Researcher: This site on a quercetin dioxygenase-like cupin family protein mixes greasy strands, exposed loop backbone and charges of both signs. How does a nanobody satisfy them together?

The target is: MQKLSLDAKAREHLERAAASSTGRSAETLYGGHEHALRQTLIALRAGTTLSEHENPGEATVLVLRGRVRLRSGEESWEGMAGDLLLVPPARHSLEALEDAATLLTVVKAG

The starting nanobody is: QVQLVETGGGLVQAGGSLRLSCAASGSTSSIYDMGWFRQAPGKEREFVATIKWKGGSTYYADSVKGRFTISRDNGKNMVYLQMHSLKPEDTAIYYCAAEVIDLNYINPYHDYWGQGTQVTVSS

The predicted pose of the binder on its target:
């Protein structure tokens, strides 16, 4: 039995992202080839963008800290702490509008 | 971005041993785990074993527990599958797999696969 604090992980990785040359820091909290489920905490320094990759399987992004923008084509949605972003199958990008921490959840198809 | 090369496959008699190796090259700093899958003719690819890059935890399919050992070389991007007490049902193409976390993408999970190496266990 194991417990993790998302609050503590978010603080840790926000600090690392701020010091990183890429503006990014992440830790997969659950995953590996023995599992279908993936959960990864991703911290982004303000202004950092993640490019989309087509073929994301089933995915959600929970915003833990700060604010992000999810963009697909000409549409965009902003999310703040407490918001759950439902990732559609189309191409997307994610931008940190301020220093932000998110929890990505994905179910991998085998 | 990541290339995987397997070696060590071959023909072995039942009860024998083989050691498979997998070398990873390219953008390897973000590997989450590396491991082995296998596929016998007419069957689906099945999980065999994996080792987590951080911490070195290992996981095995029930069918190989106690007979196979996965390990990695310290400071190298090499993973090994030591196979003992081989049985004819272990005959398969063995594939090395790596999962990389690539934060350039919203979906950061990227699987890379080797071309496979044949293991044949004769009775």
């Amino acid at each position: 039995m194991q417990k993790l604090s998302l609050d503590a992980k978010a603080r840790e990785h926000l600090e690392r992202a701020a010091a990183s040359s890429t503006g990014r820091s992440a830790e997969t909290l659950y995953g590996g080839h023995e599992h279908a489920l993936r959960q990864t905490l991703i911290a982004l320094r303000a202004g950092t963008t993640l490019s989309e990759h087509e073929n994301p399987g089933e995915a959600t992004v929970l915003v833990l800290r700060g604010r992000v923008r999810l963009r697909s084509g000409e549409e965009s949605w902003e999310g703040m702490a407490g918001d759950l972003l439902l990732v559609p199958p189309a191409r997307h990008s994610l931008e940190a509008l301020e220093d932000a921490a998110t929890l990505l959840t994905v179910v991998k198809a085998g | 971005q990541v290339q995987l090369v397997e070696t060590g496959g071959g023909l072995v008699q039942a009860g024998g041993s083989l050691r498979l190796s997998c070398a990873a090259s390219g953008s390897t700093s973000s590997i989450y785990d590396m491991g082995w899958f296998r596929q016998a003719p007419g069957k689906e690819r099945e999980f065999v074993a994996t080792i987590k890059w951080k911490g070195g935890s290992t996981y095995y399919a029930d069918s190989v527990k106690g007979r196979f050992t996965i390990s990695r070389d310290n400071g190298k991007n090499m993973v090994y599958l030591q196979m003992h007490s081989l049985k004819p049902e272990d005959t398969a193409i063995y594939y090395c797999a790596a999962e990389v976390i690539d934060l350039n993408y919203i979906n950061p999970y990227h699987d890379y696969w080797g071309q496979g190496t044949q293991v044949t266990v004769s009775s």

Modeller: Structures and outcomes here are computed rather than measured, with each effect drawn from comparing predicted interfaces. Numbering runs sequentially along each chain, without an antibody scheme, and residues are the binder's unless marked as the target's.

Researcher: Lys52 in CDR2 salt-bridges target Glu34 and hydrogen-bonds to the backbone of target Gly31. Does Lys52→Arg favour binding or disfavour it?

Modeller: Favours it, by prediction, making this mutant the incumbent. Arginine keeps both interactions, and Thr50 gains contact with target His33, though Tyr105 leaves target Glu52. The broader guanidinium group may span its two partners more comfortably.

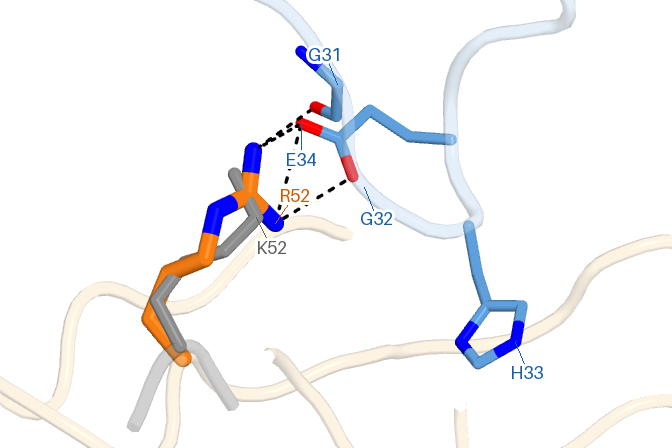
Lys52→Arg, with the old side chain gray, the new one orange and target Gly31 to Glu34 blue. Dashes in these pictures mark polar contacts in a single prediction; the text follows the consensus of the predictions, so the two can differ.

Researcher: Tyr32 in CDR1 touches target Thr28, Gly31 and Gly32. Ile106 in CDR3 touches target Glu52, His92 and Leu94, pairing backbones with target Ser51. Is Tyr32→His/Ile106→Phe affinity-enhancing, affinity-reducing or neutral?

Modeller: Affinity-enhancing, as modelled, and both carry forward. His32 bonds to target Gly31's backbone. Phe106 keeps the pairing and adds target Pro56, Val61, Leu70, Val87 and Leu104. Filling that hydrophobic pocket plausibly helps, though neither mutation is isolated.

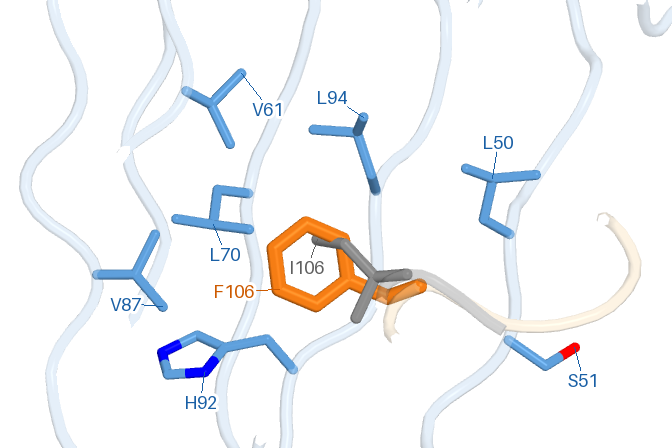
Ile106→Phe among target Val61, Leu70, Val87, His92 and Leu94.

Researcher: Gly35 and Ala98 only graze target His33. Is binding lost with Gly35→Ala/Ala98→Pro?

Modeller: Yes, predicted binding declines sharply. Ala35 presses against that histidine, Pro98 still skims it, and His32 loses its hydrogen bond. Crowding or proline's backbone restriction could be responsible.

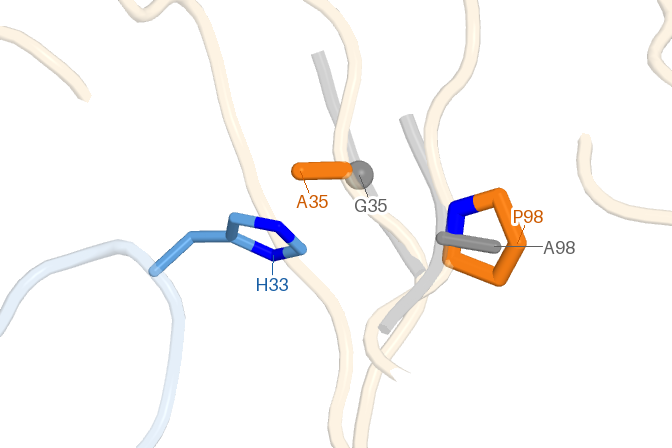
Gly35→Ala/Ala98→Pro beside target His33.

Researcher: Tyr59 in CDR2 rests against target Glu34, while Asn104 pairs backbones with target Ser51. Does Tyr59→Lys/Asn104→Leu favour binding?

Modeller: It strongly disfavours predicted binding. Both contacts persist, but His32's hydrogen bond and Thr50's packing disappear. Losing the aromatic ring may loosen that region, though the contacts leave the cause unclear.

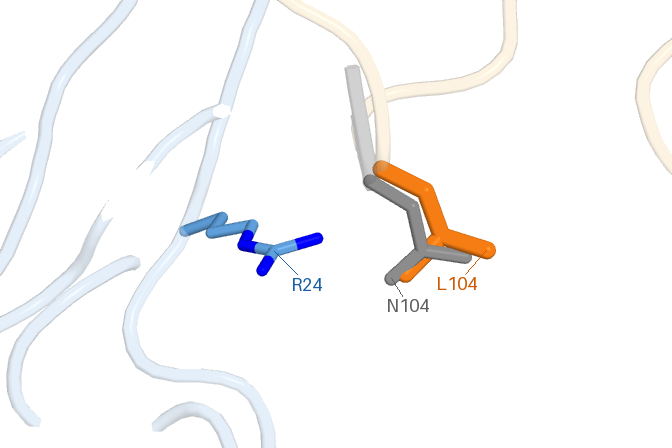
Asn104→Leu near target Arg24.

Researcher: In CDR3, Glu99 salt-bridges target Arg38 and Lys108, and Asn107 touches target Pro56. How would you classify Glu99→Asp/Asn107→His?

Modeller: Strongly affinity-reducing, by prediction. His107 gains a hydrogen bond to target His92, but Asp99 bridges only target Arg38. The shorter acid probably cannot reach both charges, although histidine may share the blame.

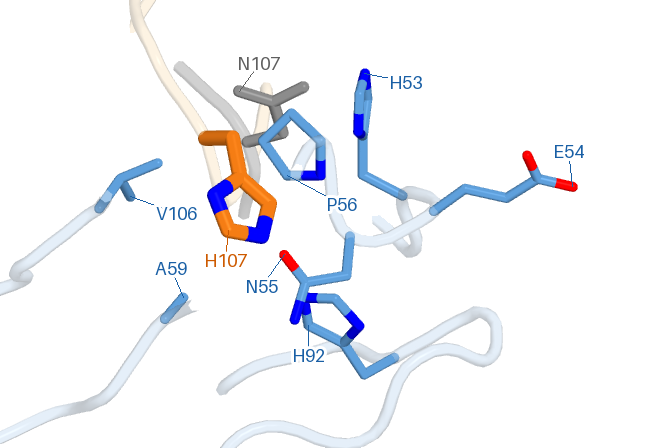
Asn107→His near target His53, Pro56 and His92.

Researcher: Tyr109 in CDR3 lies against target Arg38, Thr40, Leu104 and Val106, hydrogen-bonding to the threonine. Is binding lost with Tyr109→Arg?

Modeller: Yes, computed binding falls steeply, with no reliable placement for the mutant. Arginine probably replaces the ring's packing poorly and brings positive charge near target Arg38.

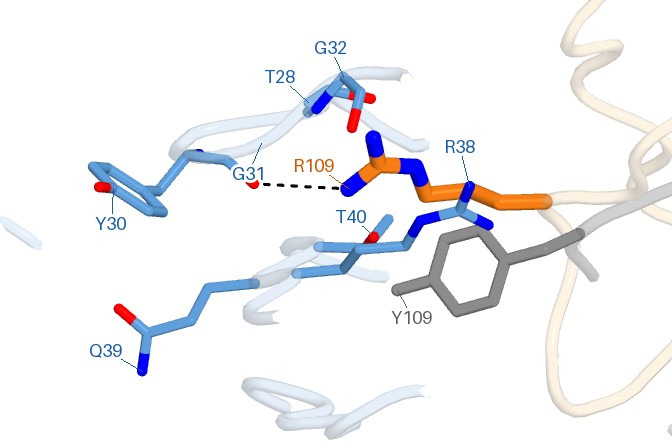
Tyr109→Arg near target Thr28, Arg38 and Thr40.

Researcher: Asn104 has its backbone pairing with target Ser51, and Tyr105 touches target Ser51 and His53. Does Asn104→Lys/Tyr105→Asn favour binding or disfavour it?

Modeller: Favours it, as modelled, and both join the incumbent. Lys104 adds another hydrogen bond to target Ser51 through its backbone, while Asn105 keeps tyrosine's partners. Leu103 reaches target Ile42, and Tyr109 target Pro56, though Phe106 leaves target Leu104. The loop may simply sit better, through either mutation or both.

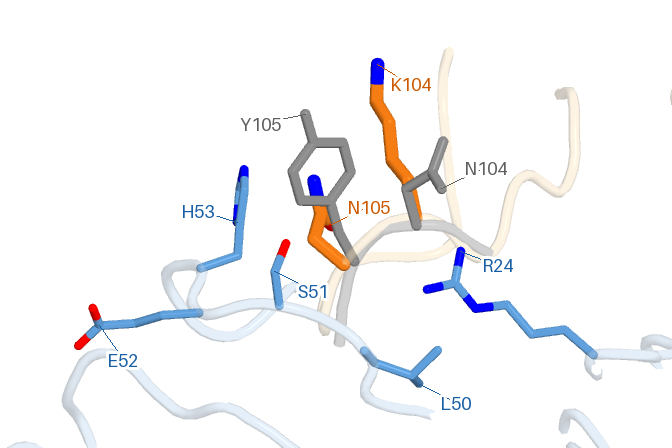
Asn104→Lys/Tyr105→Asn beside target Arg24 and Leu50 to His53.

Researcher: Tyr109 now also touches target Pro56 and Lys108. How would you classify Tyr109→Arg on this incumbent?

Modeller: Strongly affinity-reducing in the prediction, again without a trustworthy structure. The altered loop apparently cannot compensate for a cation between target Arg38 and Lys108.

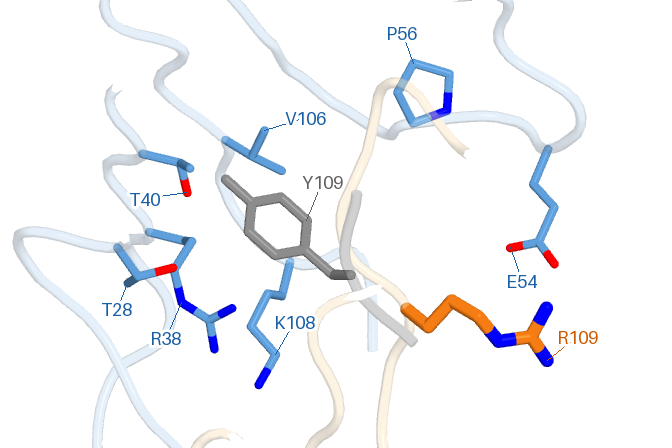
Tyr109→Arg near target Arg38, Thr40, Pro56 and Lys108.

Researcher: Asp33 in CDR1 hydrogen-bonds to target His33's backbone and side chain, while Arg52 holds target Gly31 and Glu34. Is binding lost with Asp33→Thr/Arg52→Ser?

Modeller: Yes, predicted binding drops greatly, and the arrangement is too uncertain to assign contacts. Two small hydroxyl side chains probably cannot rebuild that polar network.

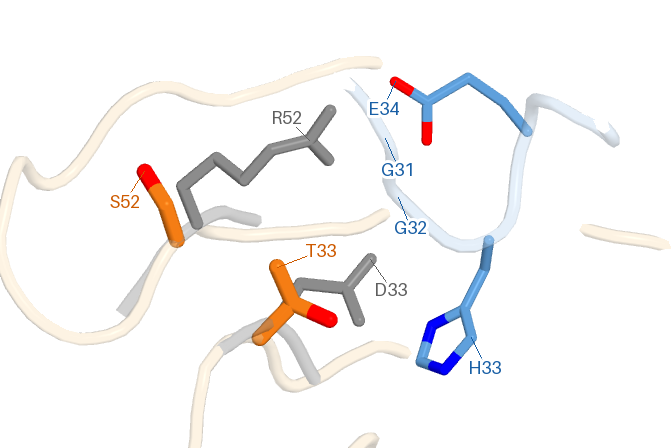
Asp33→Thr/Arg52→Ser beside target Gly31 to Glu34.

Researcher: Glu99 bridges target Arg38 and Lys108, and Asn105 touches target Ser51 and His53. Does Glu99→Ile/Asn105→Phe favour binding?

Modeller: It heavily disfavours modelled binding. Ile99 touches target Gly32 and His33 but forms neither salt bridge, and Phe105 retains only target His53. The lost charge pairing is a likely contributor.

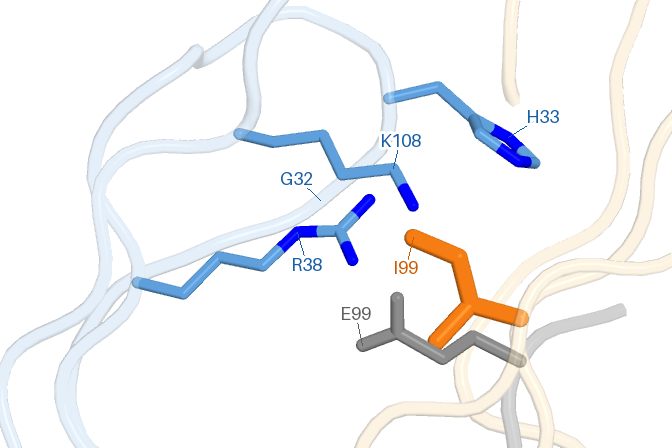
Glu99→Ile with target Gly32, His33, Arg38 and Lys108.

Researcher: Tyr59 contacts target Glu34, and Pro108 in CDR3 contacts target Leu104. Is Tyr59→Gln/Pro108→Met affinity-enhancing, affinity-reducing or neutral?

Modeller: Markedly affinity-reducing, as computed. Gln59 keeps its partner and Met108 adds target Thr40 and Ile42, but Phe106 loses its backbone pairing. Proline may hold the loop in a shape worth more than extra packing, though losing tyrosine could also matter.

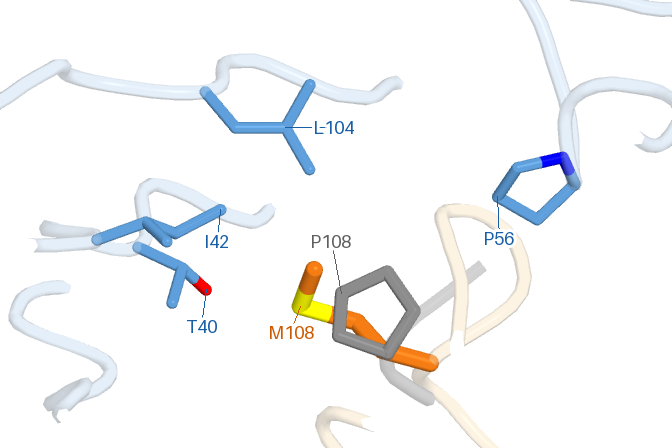
Pro108→Met among target Thr40, Ile42, Pro56 and Leu104.

Researcher: Arg52 links target Gly31 and Glu34. Is binding lost with Arg52→Thr alone?

Modeller: Yes, expected binding declines severely, and no dependable arrangement emerges. Lysine and arginine both make these links, suggesting that the position needs length and positive charge.

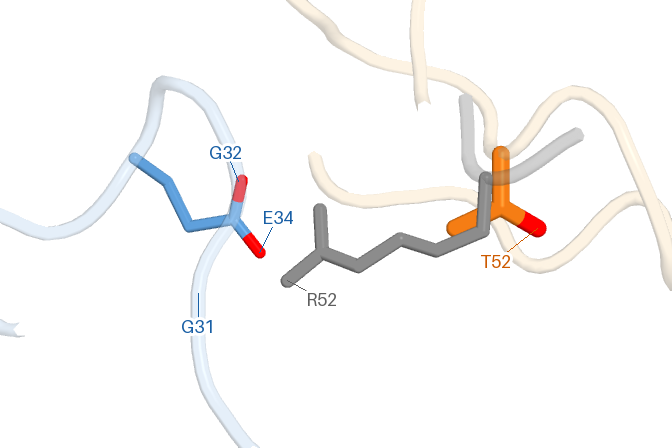
Arg52→Thr near target Gly31, Gly32 and Glu34.

Researcher: Leu103 in CDR3 covers target Arg24, Ser25, Ala26 and Ile42, its backbone bonding to that arginine, while Tyr59 meets target Glu34. Does Tyr59→Lys/Leu103→Asn favour binding or disfavour it?

Modeller: Disfavours it greatly, by prediction. Lys59 keeps its contact, and Asn103 retains the hydrogen bond but loses the packing. An amide probably suits this patch poorly, although Tyr59→Lys also features in an earlier loss.

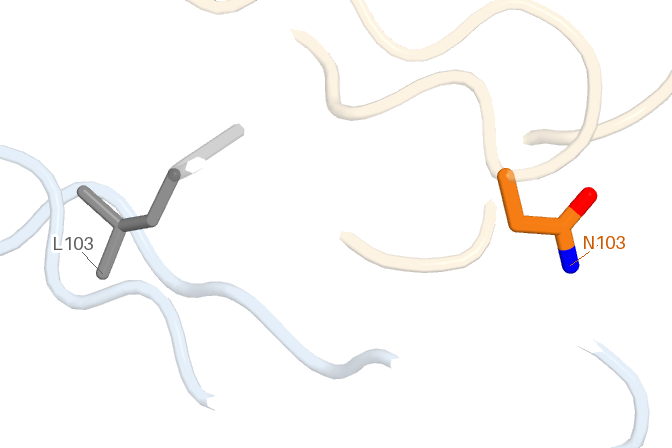
Leu103→Asn with the old binder overlaid on the new pose and no target residue near enough to draw.

Researcher: Asp33 bonds to target His33, and Leu103 covers the patch around target Ala26. How would you classify Asp33→Thr/Leu103→Ser?

Modeller: Strongly affinity-reducing, as modelled. Thr33 touches the histidine without hydrogen-bonding, and Ser103 scarcely reaches the target. Either loss could account for the decline.

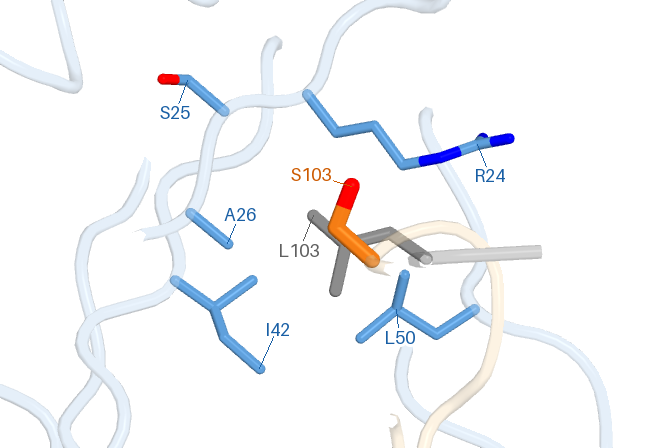
Leu103→Ser near target Arg24, Ser25, Ala26, Ile42 and Leu50.

Researcher: Tyr109 bonds to target Thr40 amid its packing partners. Is binding lost with the uncharged Tyr109→Gln?

Modeller: Yes, predicted binding plunges, leaving no credible placement. Charge repulsion therefore cannot explain every loss here, and the aromatic ring itself probably matters.

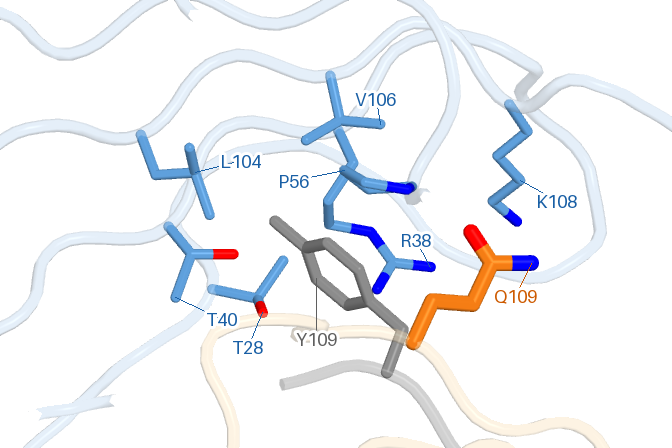
Tyr109→Gln among target Arg38, Thr40, Leu104, Val106 and Lys108.

Researcher: Asn107 touches target His53 and Pro56, and Pro108 touches target Leu104. Does Asn107→His/Pro108→Trp favour binding?

Modeller: It sharply disfavours computed binding. Trp108 adds target Ile42 and Leu50, but His107 has no consistent partner and Lys104 loses its backbone pairing. The added bulk may displace the loop.

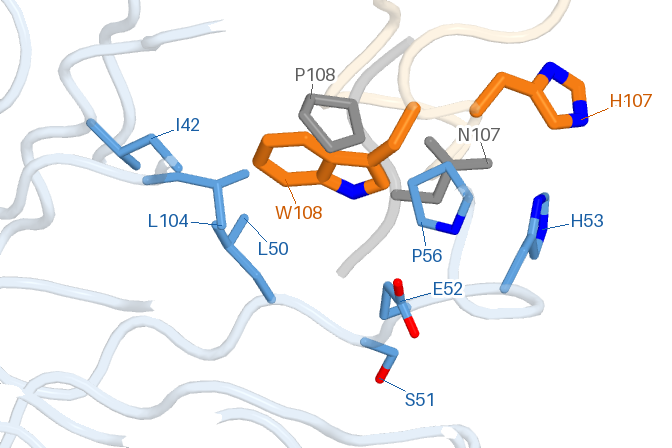
Asn107→His/Pro108→Trp near target Ile42, Leu50, His53, Pro56 and Leu104.

Researcher: Asp33 bonds to target His33 while lying near the like-charged target Glu34, and Asp111 salt-bridges target Lys108. How would you classify Asp33→Gly/Asp111→Ala?

Modeller: Severely affinity-reducing, by prediction, with no reliable geometry. Any relief from repulsion seems outweighed by removing polar interactions, though the mutations' shares are unknown.

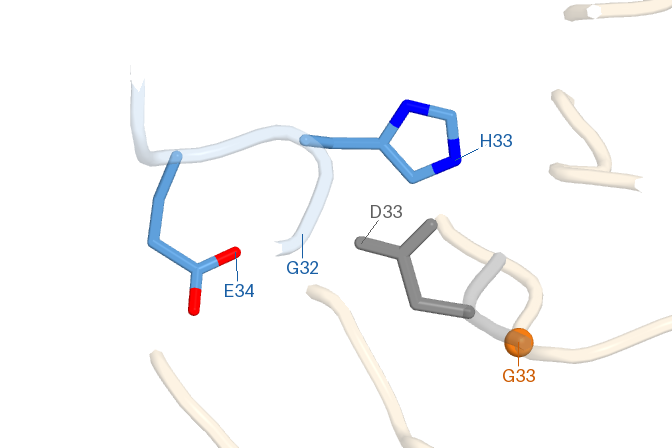
Asp33→Gly beside target Gly32, His33 and Glu34.

Researcher: Which design comes out best overall?

Modeller: Tyr32→His/Lys52→Arg/Asn104→Lys/Tyr105→Asn/Ile106→Phe has a confidently modelled interface and far better predicted binding than the start.

Its sequence is: QVQLVETGGGLVQAGGSLRLSCAASGSTSSIHDMGWFRQAPGKEREFVATIRWKGGSTYYADSVKGRFTISRDNGKNMVYLQMHSLKPEDTAIYYCAAEVIDLKNFNPYHDYWGQGTQVTVSS

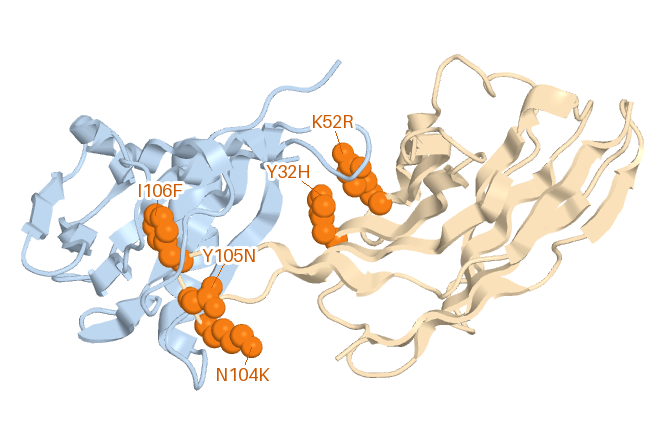
The final complex, with the target pale blue, the binder pale orange and mutated side chains as orange spheres.

Researcher: What does this target want from a binder?

Modeller: Against the target loop from Gly31 to Glu34, the predictions favour polar partners: histidine at 32, aspartate at 33 and a long cation at 52, preferably arginine, with Tyr59 alongside. In CDR3, they favour leucine at 103, pocket-filling phenylalanine at 106 and tyrosine at 109, with Glu99 and Asp111 meeting the target's positive charges. Lys104, Asn105 and Pro108 suit a loop that pairs backbones with target Ser51.

They argue against shortening or neutralising the salt-bridging residues, replacing Leu103 or Tyr109 with flexible polar side chains, and adding bulk at 107 and 108 at the expense of backbone hydrogen bonds. Only the preferences at 52 and 109 rest on single mutations, so the others are less certain.